Researcher: The target is a nucleotidyltransferase from Pseudomonadota, possibly just one domain of it, and the binder is a 64-residue minibinder.

Target sequence: MSATDKIKAAIWEADRHVETLAEALAEWDRSPATSWEVLEADRVRVRIVDQLLFRFIKLQDTVGERLIPATLSILREPFEEWPMRDRLNRLEKMGYLNVENWLDWREVRNRMAHEYPDQPEVRFAALMAAIDAARSLAAQYQDWLGRLGAAGLT

Starting binder: MTKEEKIEKIIAYPVGEIRKIIRDYEEEKKSPDFHPEEGRKDFERKIRISLVLMVYAIEAVLRQ

Computed backbone of the complex, before any changes:
């Protein structure tokens, strides 16, 4: 698969996740739950949150597994033996991502994976952090696309 | 339970996370692969995210 084919495939996959994520965020914004208990009592909000969290994870995975290596490939960087940190640092220098934002999203995702038995306020706090992170990730992805387009690489 | 008692209970989780983050950081510094600047940034990020969770959790209690 050519570098052009790889970048187009990565964008196609990421677009599927970001479109659905944006829909879930918009639905959440129209009627956000104010607590974990309010959320759990409403099947519609539970479905919105499940979609939000799923697409946050999937978009992050697609960026890390597909978009990062595809972008480095189209830029003709010899990245294949680089650890992830070096890949991130190079893309930051080229203006495609912010390394601290990437690591923030990873950390929020790790916190989401925790169970908080008998602590609904902490579960709700983790959800609020995840929603903030999801907005930030979606915005970073759109900027990434814009930079690829401006460079004539898509 | 009073709101003050709820807050003290709820902040115990992010305080416990912070204690673990400190212990892990001190252990990581012993590794031959430890990178001081990146390790410090990782430590600070984890602390900051625990503080964000603490703020959101306190706000959730205060809204009750």

What is the site like?

Modeller: It is mostly helical. The target offers acidic Glu100, Asp104 and Glu107 near basic Arg111, a loop carrying Tyr116 and Gln119, and a partly nonpolar stretch from Glu121 to Asp132. The binder meets these mainly with its second helix. All structures and binding effects here are computed predictions, not experimental measurements.

Researcher: Binder Tyr13, in the first helix, rests against target Tyr116, Gln119 and Val122. What does Y13I do?

Modeller: It is predicted to be tolerated, and the starting design remains the current lead. Isoleucine reaches the same partners, while binder Glu17 gains a hydrogen bond to target Tyr116. An aromatic ring seems unnecessary here.

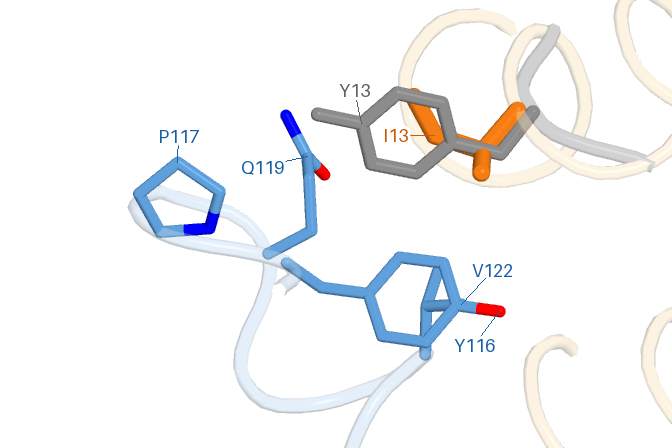
Y13I beside target Tyr116, Gln119 and Val122, with the old side chain gray, the new one orange and target residues blue. Here and below, any dashes link polar atoms that lie close in one sampled model; the description keeps to bonds found in a majority of the models.

Researcher: What about Y13F, R45Y and K46L together? In the second helix, Arg45 forms salt bridges with target Glu100 and Asp104 and touches Leu103. Lys46 lies against target Glu107 and has a backbone hydrogen bond with Arg111.

Modeller: The variant is a far poorer predicted binder and is dropped. No reliable binding arrangement emerges. Removing positive charges facing an acidic surface is a plausible cause, though the replacements cannot be judged separately.

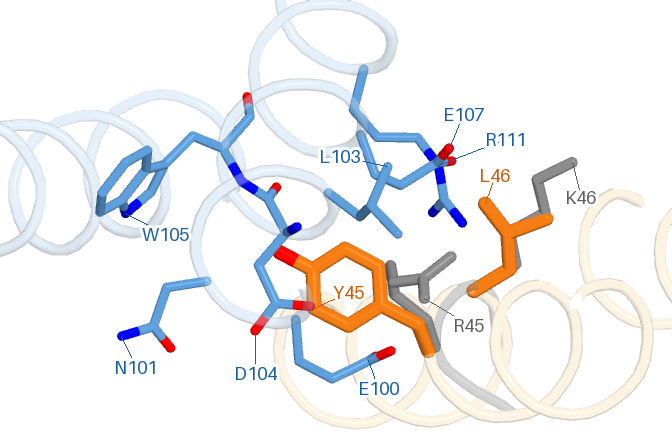
R45Y and K46L, overlaid on the earlier design's pose, near target Glu100, Asp104, Glu107 and Arg111.

Researcher: Consider K41R, I49E and V61H, all in the second helix. Lys41 grazes target Glu100, Ile49 sits against Glu107 and Arg111, and Val61 contacts Glu121.

Modeller: The predicted loss is large, so the current lead stands. Arg41 gains a salt bridge to target Glu100, but His61 hardly reaches Glu121, and Glu49 lands near the like charges of Asp104 and Glu107. Binder Arg45 also loses its bridge to Asp104. Repulsion is the likeliest explanation, though Glu49 is not isolated.

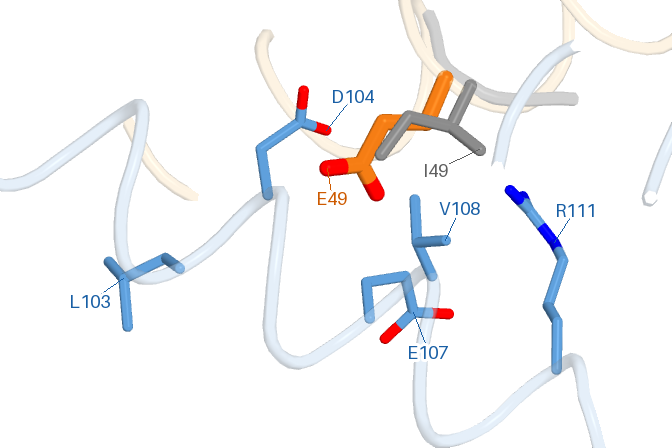
I49E among target Asp104, Glu107, Val108 and Arg111.

Researcher: Binder Arg48, also in the second helix, makes a salt bridge with target Asp104. How does R48M fare?

Modeller: It is expected to reduce affinity sharply and is not kept. Methionine finds no lasting partner. It offers length without charge, which suggests that the pairing with Asp104 is what matters.

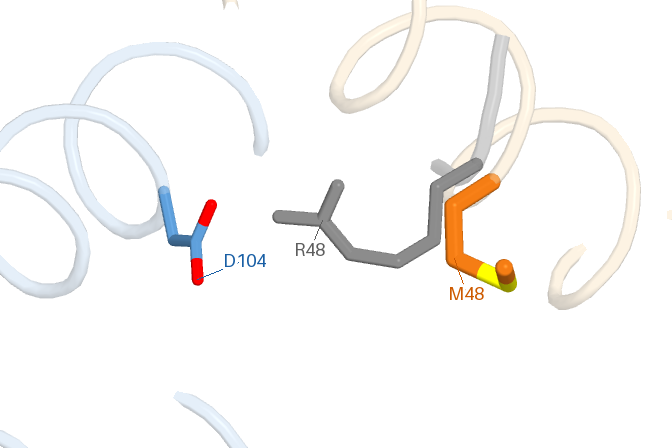
R48M next to target Asp104.

Researcher: Farther along that helix, Tyr56 leans on target Ala125 and Met128 and hydrogen-bonds to Asp132. What happens with Y56E?

Modeller: This replacement is predicted to be advantageous and gives the new current lead. Glu56 only brushes target Ala125. Elsewhere, binder Lys9 gains a backbone hydrogen bond with target Gln119, and Ala57 meets target Val122, while Ala60 leaves Glu121. The binder may settle differently, but the contacts do not clearly explain the gain.

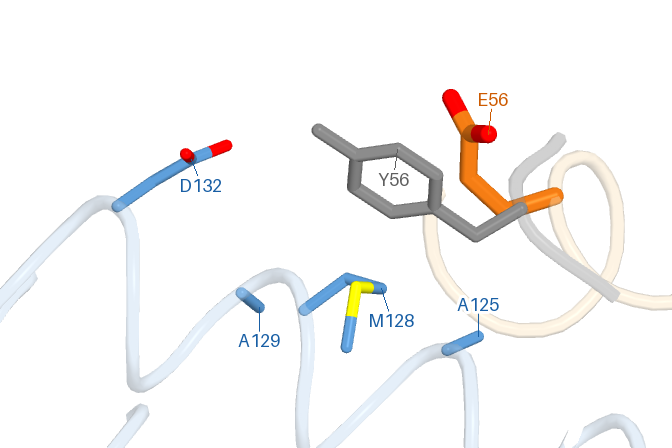
Y56E facing target Ala125, Met128 and Asp132.

Researcher: And K46N alone, at the binder lysine that contacts target Glu107 and Arg111?

Modeller: It is predicted to be severely damaging, leaving the current lead in place. The binder adopts a different pose, with Asn46 touching target Arg85 and hydrogen-bonding to Asn89. A long, positive side chain near Glu107 probably helps hold the original arrangement.

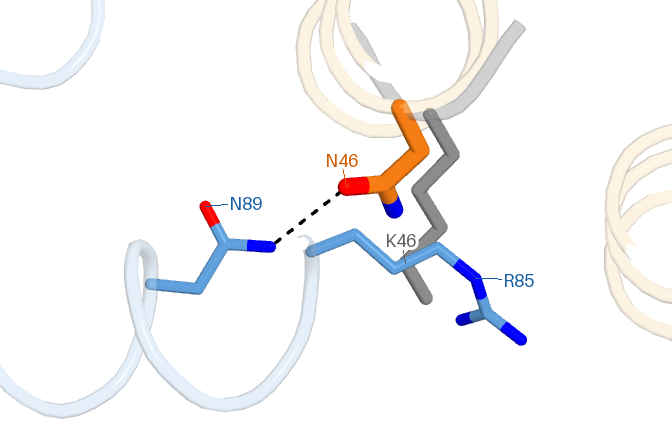
K46N near target Arg85 and Asn89, with the old binder overlaid on the new pose.

Researcher: Take K9R, P14Y and A60S. Lys9 has that backbone bond with target Gln119. Pro14 in the first helix and Ala60 in the second have no consistent partners.

Modeller: The variant outperforms the current lead in silico and succeeds it. Arg9 hydrogen-bonds to the backbone of target Asp118, Tyr14 rests on Val122, and Ser60 skims Glu121. Some packing by binder Ile10, Arg45 and Leu53 disappears. Covering nonpolar Val122 with a ring could help, as could removing a helical proline, but no replacement earns individual credit.

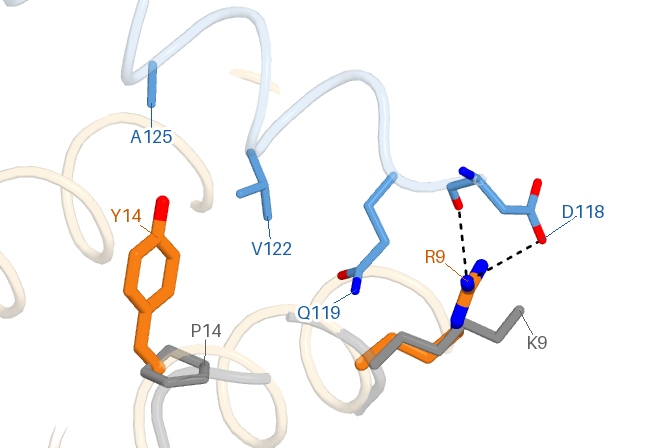
K9R and P14Y near target Asp118, Gln119 and Val122.

Researcher: How about I10V, Y13W and E56D? Ile10 contacts target Glu121, Tyr13 now touches Tyr116 and Val122, and Glu56 brushes Ala125.

Modeller: Predicted binding is about level, so none is carried forward. Trp13 adds contact with target Gln119, Val10 almost loses Glu121, and Asp56 stays marginal. Binder Lys6 loses a salt bridge to Glu121. Small gains and losses may cancel.

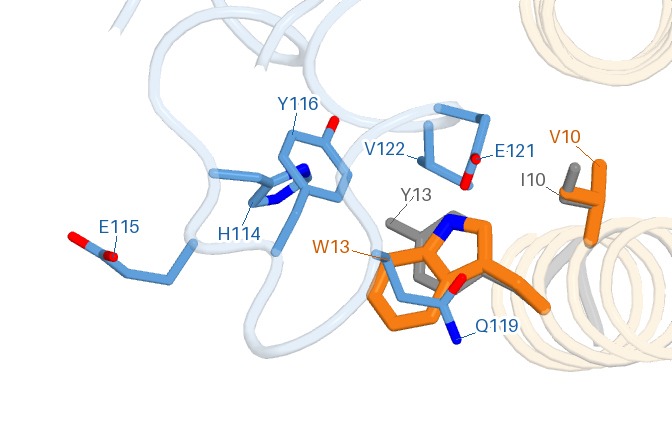
Y13W and I10V around target Tyr116, Gln119, Glu121 and Val122.

Researcher: Leu53, in the binder's second helix, sits against target Arg111 and Ala125. What does L53M bring?

Modeller: It is predicted to be neutral, and the current lead keeps leucine. Flexible methionine also reaches target Ala126, and binder Glu38 gains a salt bridge with target Arg85. However, binder Lys6 and Gln64 lose their polar links to Glu121, perhaps offsetting those additions.

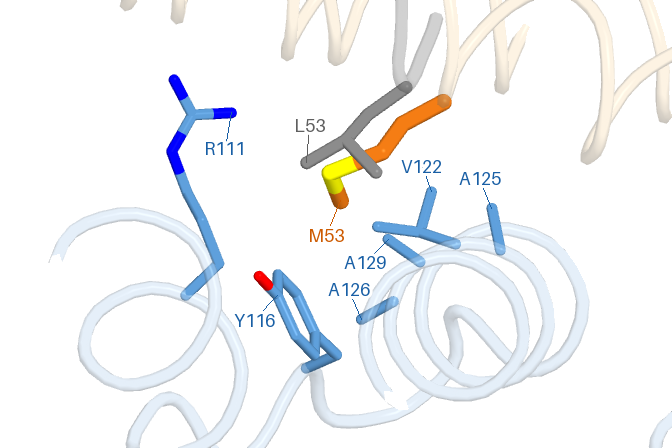
L53M beside target Arg111, Ala125 and Ala126.

Researcher: What of Y13H, where the binder's tyrosine meets target Tyr116 and Val122?

Modeller: Expected affinity is essentially unchanged, as is the current lead. Histidine keeps both partners, although binder Gln64 loses its hydrogen bond to target Glu121. This position appears to accept varied side chains that cover the same surface.

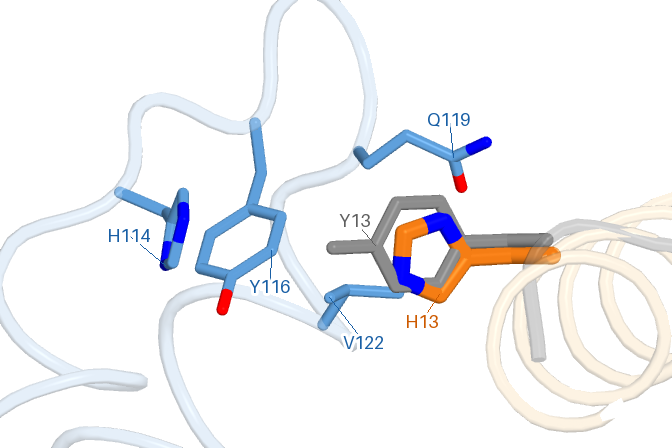
Y13H against target Tyr116 and Val122.

Researcher: Binder Arg9 hydrogen-bonds to the backbone of target Asp118. What follows from R9A?

Modeller: The replacement is predicted to be tolerated, without displacing the current lead. Ala9 just grazes target Gln119, and binder Ser60 settles against Glu121. The arginine's bond seems dispensable, suggesting that K9R did not drive the earlier predicted gain.

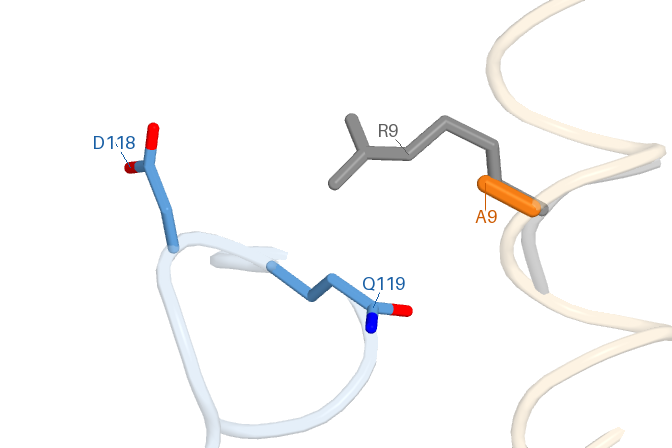
R9A near target Asp118 and Gln119.

Researcher: Suppose S50T, L53M and E56Y are combined along the second helix. Ser50 hydrogen-bonds to target Arg111, Leu53 contacts Arg111 and Ala125, and Glu56 has little contact with Ala125.

Modeller: This is a better predicted binder and becomes the current lead. Thr50 preserves the bond, Met53 adds target Ala126, and Tyr56 covers Ala125, Met128 and Asp132, hydrogen-bonding to the last. Binder Arg9 and Glu38 form salt bridges with target Glu121 and Arg85, respectively, and Ile49 reaches Val108, while Lys6 and Gln64 lose their links to Glu121. L53M alone was neutral and removing Tyr56 earlier helped, so the benefit probably depends on context.

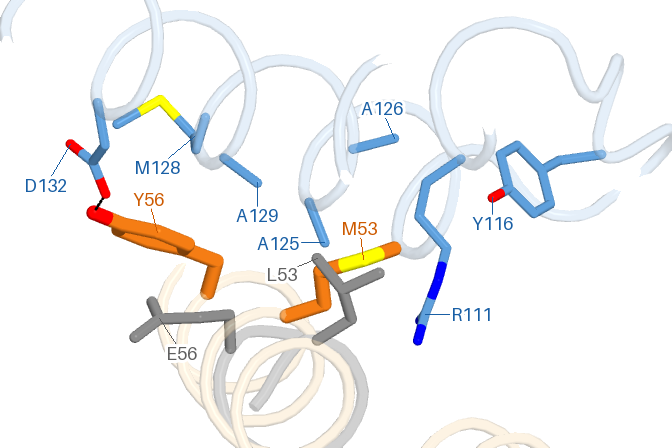
L53M and E56Y along target Arg111, Ala125, Ala126, Met128 and Asp132.

Researcher: What about K6A, R9E and Y56W? Lys6 in the first helix now only skims target Glu121, Arg9 pairs with it, and Tyr56 bonds to Asp132.

Modeller: The combination underperforms in silico and is set aside. Neither Ala6 nor Glu9 holds a target contact. Trp56 adds target Ala129 but lacks the hydrogen bond, and binder Ile49 loses Val108 and Arg111. Reversing the charge near Glu121 or enlarging the ring could each contribute.

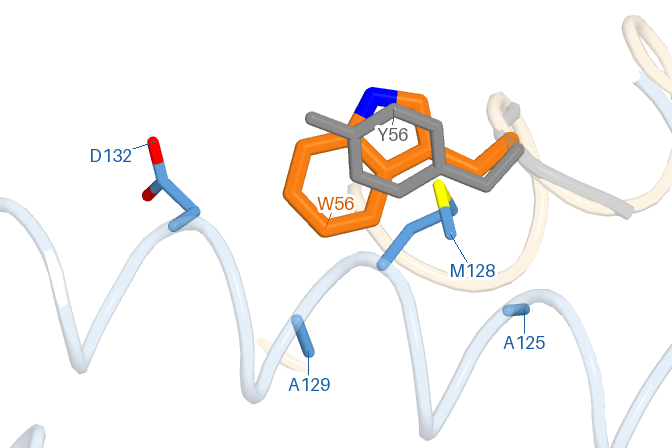
Y56W over target Ala125, Met128, Ala129 and Asp132.

Researcher: And K41L, R45W and Y56F? Lys41 grazes target Glu100, Arg45 bridges Glu100 and Asp104, and Tyr56 contacts Ala125, Met128 and Asp132.

Modeller: They are expected to reduce affinity greatly, so the current lead stays. Leu41 has no stable partner, and Trp45 touches target Glu100 and Leu103 without salt bridges. Phe56 adds Ala129 but loses Asp132. The missing charge at binder position 45 is the main suspect, since the Tyr56 bond was expendable earlier.

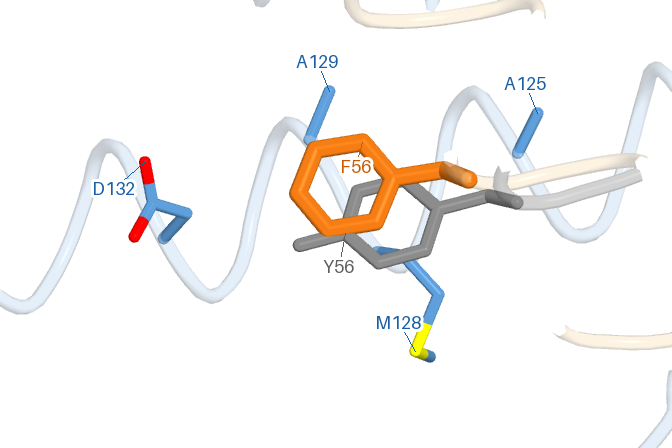
Y56F beside target Ala125, Met128, Ala129 and Asp132.

Researcher: How do Y14Q, R45E and A57V fare? Tyr14 covers target Val122, Arg45 pairs with Glu100 and Asp104, and Ala57 in the second helix touches Glu121.

Modeller: The result is a large predicted loss, and the variant is discarded. Its placement on the target is too uncertain to assign contacts. Glu45 would face acidic residues, making repulsion plausible, although the other replacements may contribute.

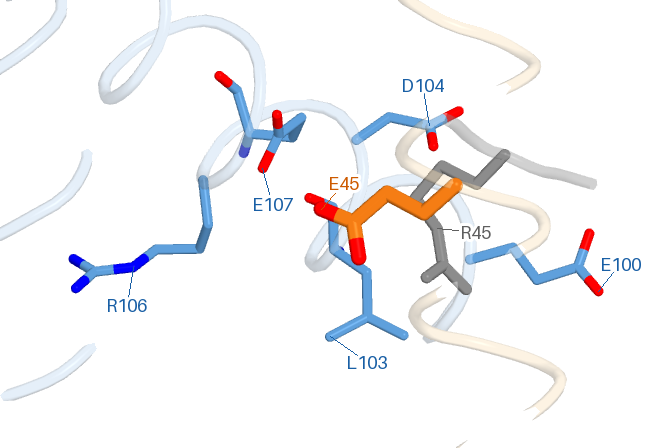
R45E near target Glu100, Leu103, Asp104 and Glu107.

Researcher: Consider Y13H, T50S and M53E. Tyr13 touches target Tyr116, Gln119 and Val122, Thr50 bonds to Arg111, and Met53 spans Arg111, Ala125 and Ala126.

Modeller: Together they are predicted to be tolerated, and the current lead is retained. His13 loses target Gln119, while Ser50 and binder Lys46 lose their hydrogen bonds with Arg111. Glu53 forms a salt bridge with Arg111 and contacts Ala125, Ala126 and Ala129. Binder Glu17 also pairs with Arg111. These charge pairs may compensate for the lost bonds.

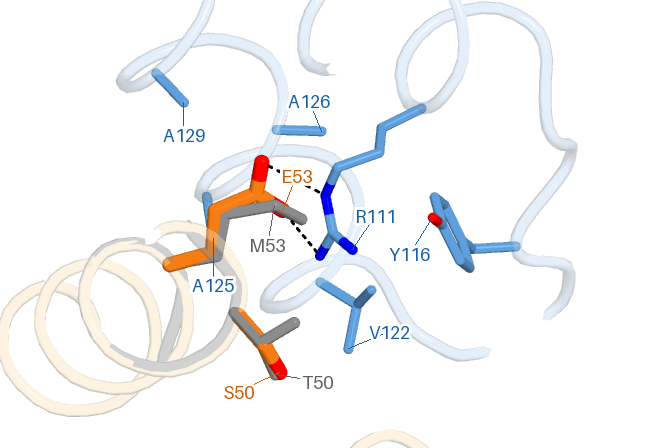
M53E and T50S near target Arg111, Ala125, Ala126 and Ala129.

Researcher: Which design is best overall?

Modeller: The one carrying K9R, P14Y, S50T, L53M and A60S, with Tyr56 restored. It is a far better predicted binder than the start, with a confidently modelled interface.

Final binder: MTKEEKIERIIAYYVGEIRKIIRDYEEEKKSPDFHPEEGRKDFERKIRITLVMMVYAIESVLRQ

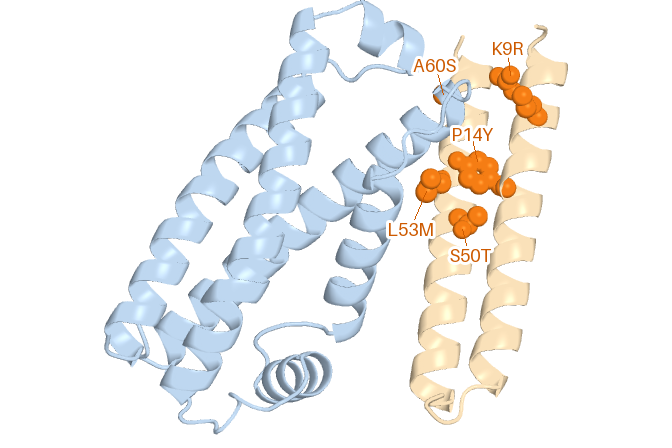
The final complex, with the target pale blue, the binder pale orange and side chains that differ from the start as orange spheres.

Researcher: What does this target want from a binder?

Modeller: Above all, the predictions favor long, positive side chains facing target Glu100, Asp104 and Glu107. Single replacements support binder Lys46 and Arg48, while the evidence for Arg45 comes from combinations. Nonpolar Ile49 suits the space beside target Val108 and Arg111.

Elsewhere, the best design places a small hydroxyl-bearing residue at binder position 50 against target Arg111, methionine at 53 over Ala125 and Ala126, and tyrosine at 14 over Val122. Position 56 takes tyrosine or an acid depending on context, position 13 accepts varied bulky residues, and Arg9 appears optional.

The predictions argue against removing the positive charges at binder positions 45, 46 and 48, or putting an acid at 45 or 49. An acid is accommodated in the variant with Glu53, where it can pair with target Arg111.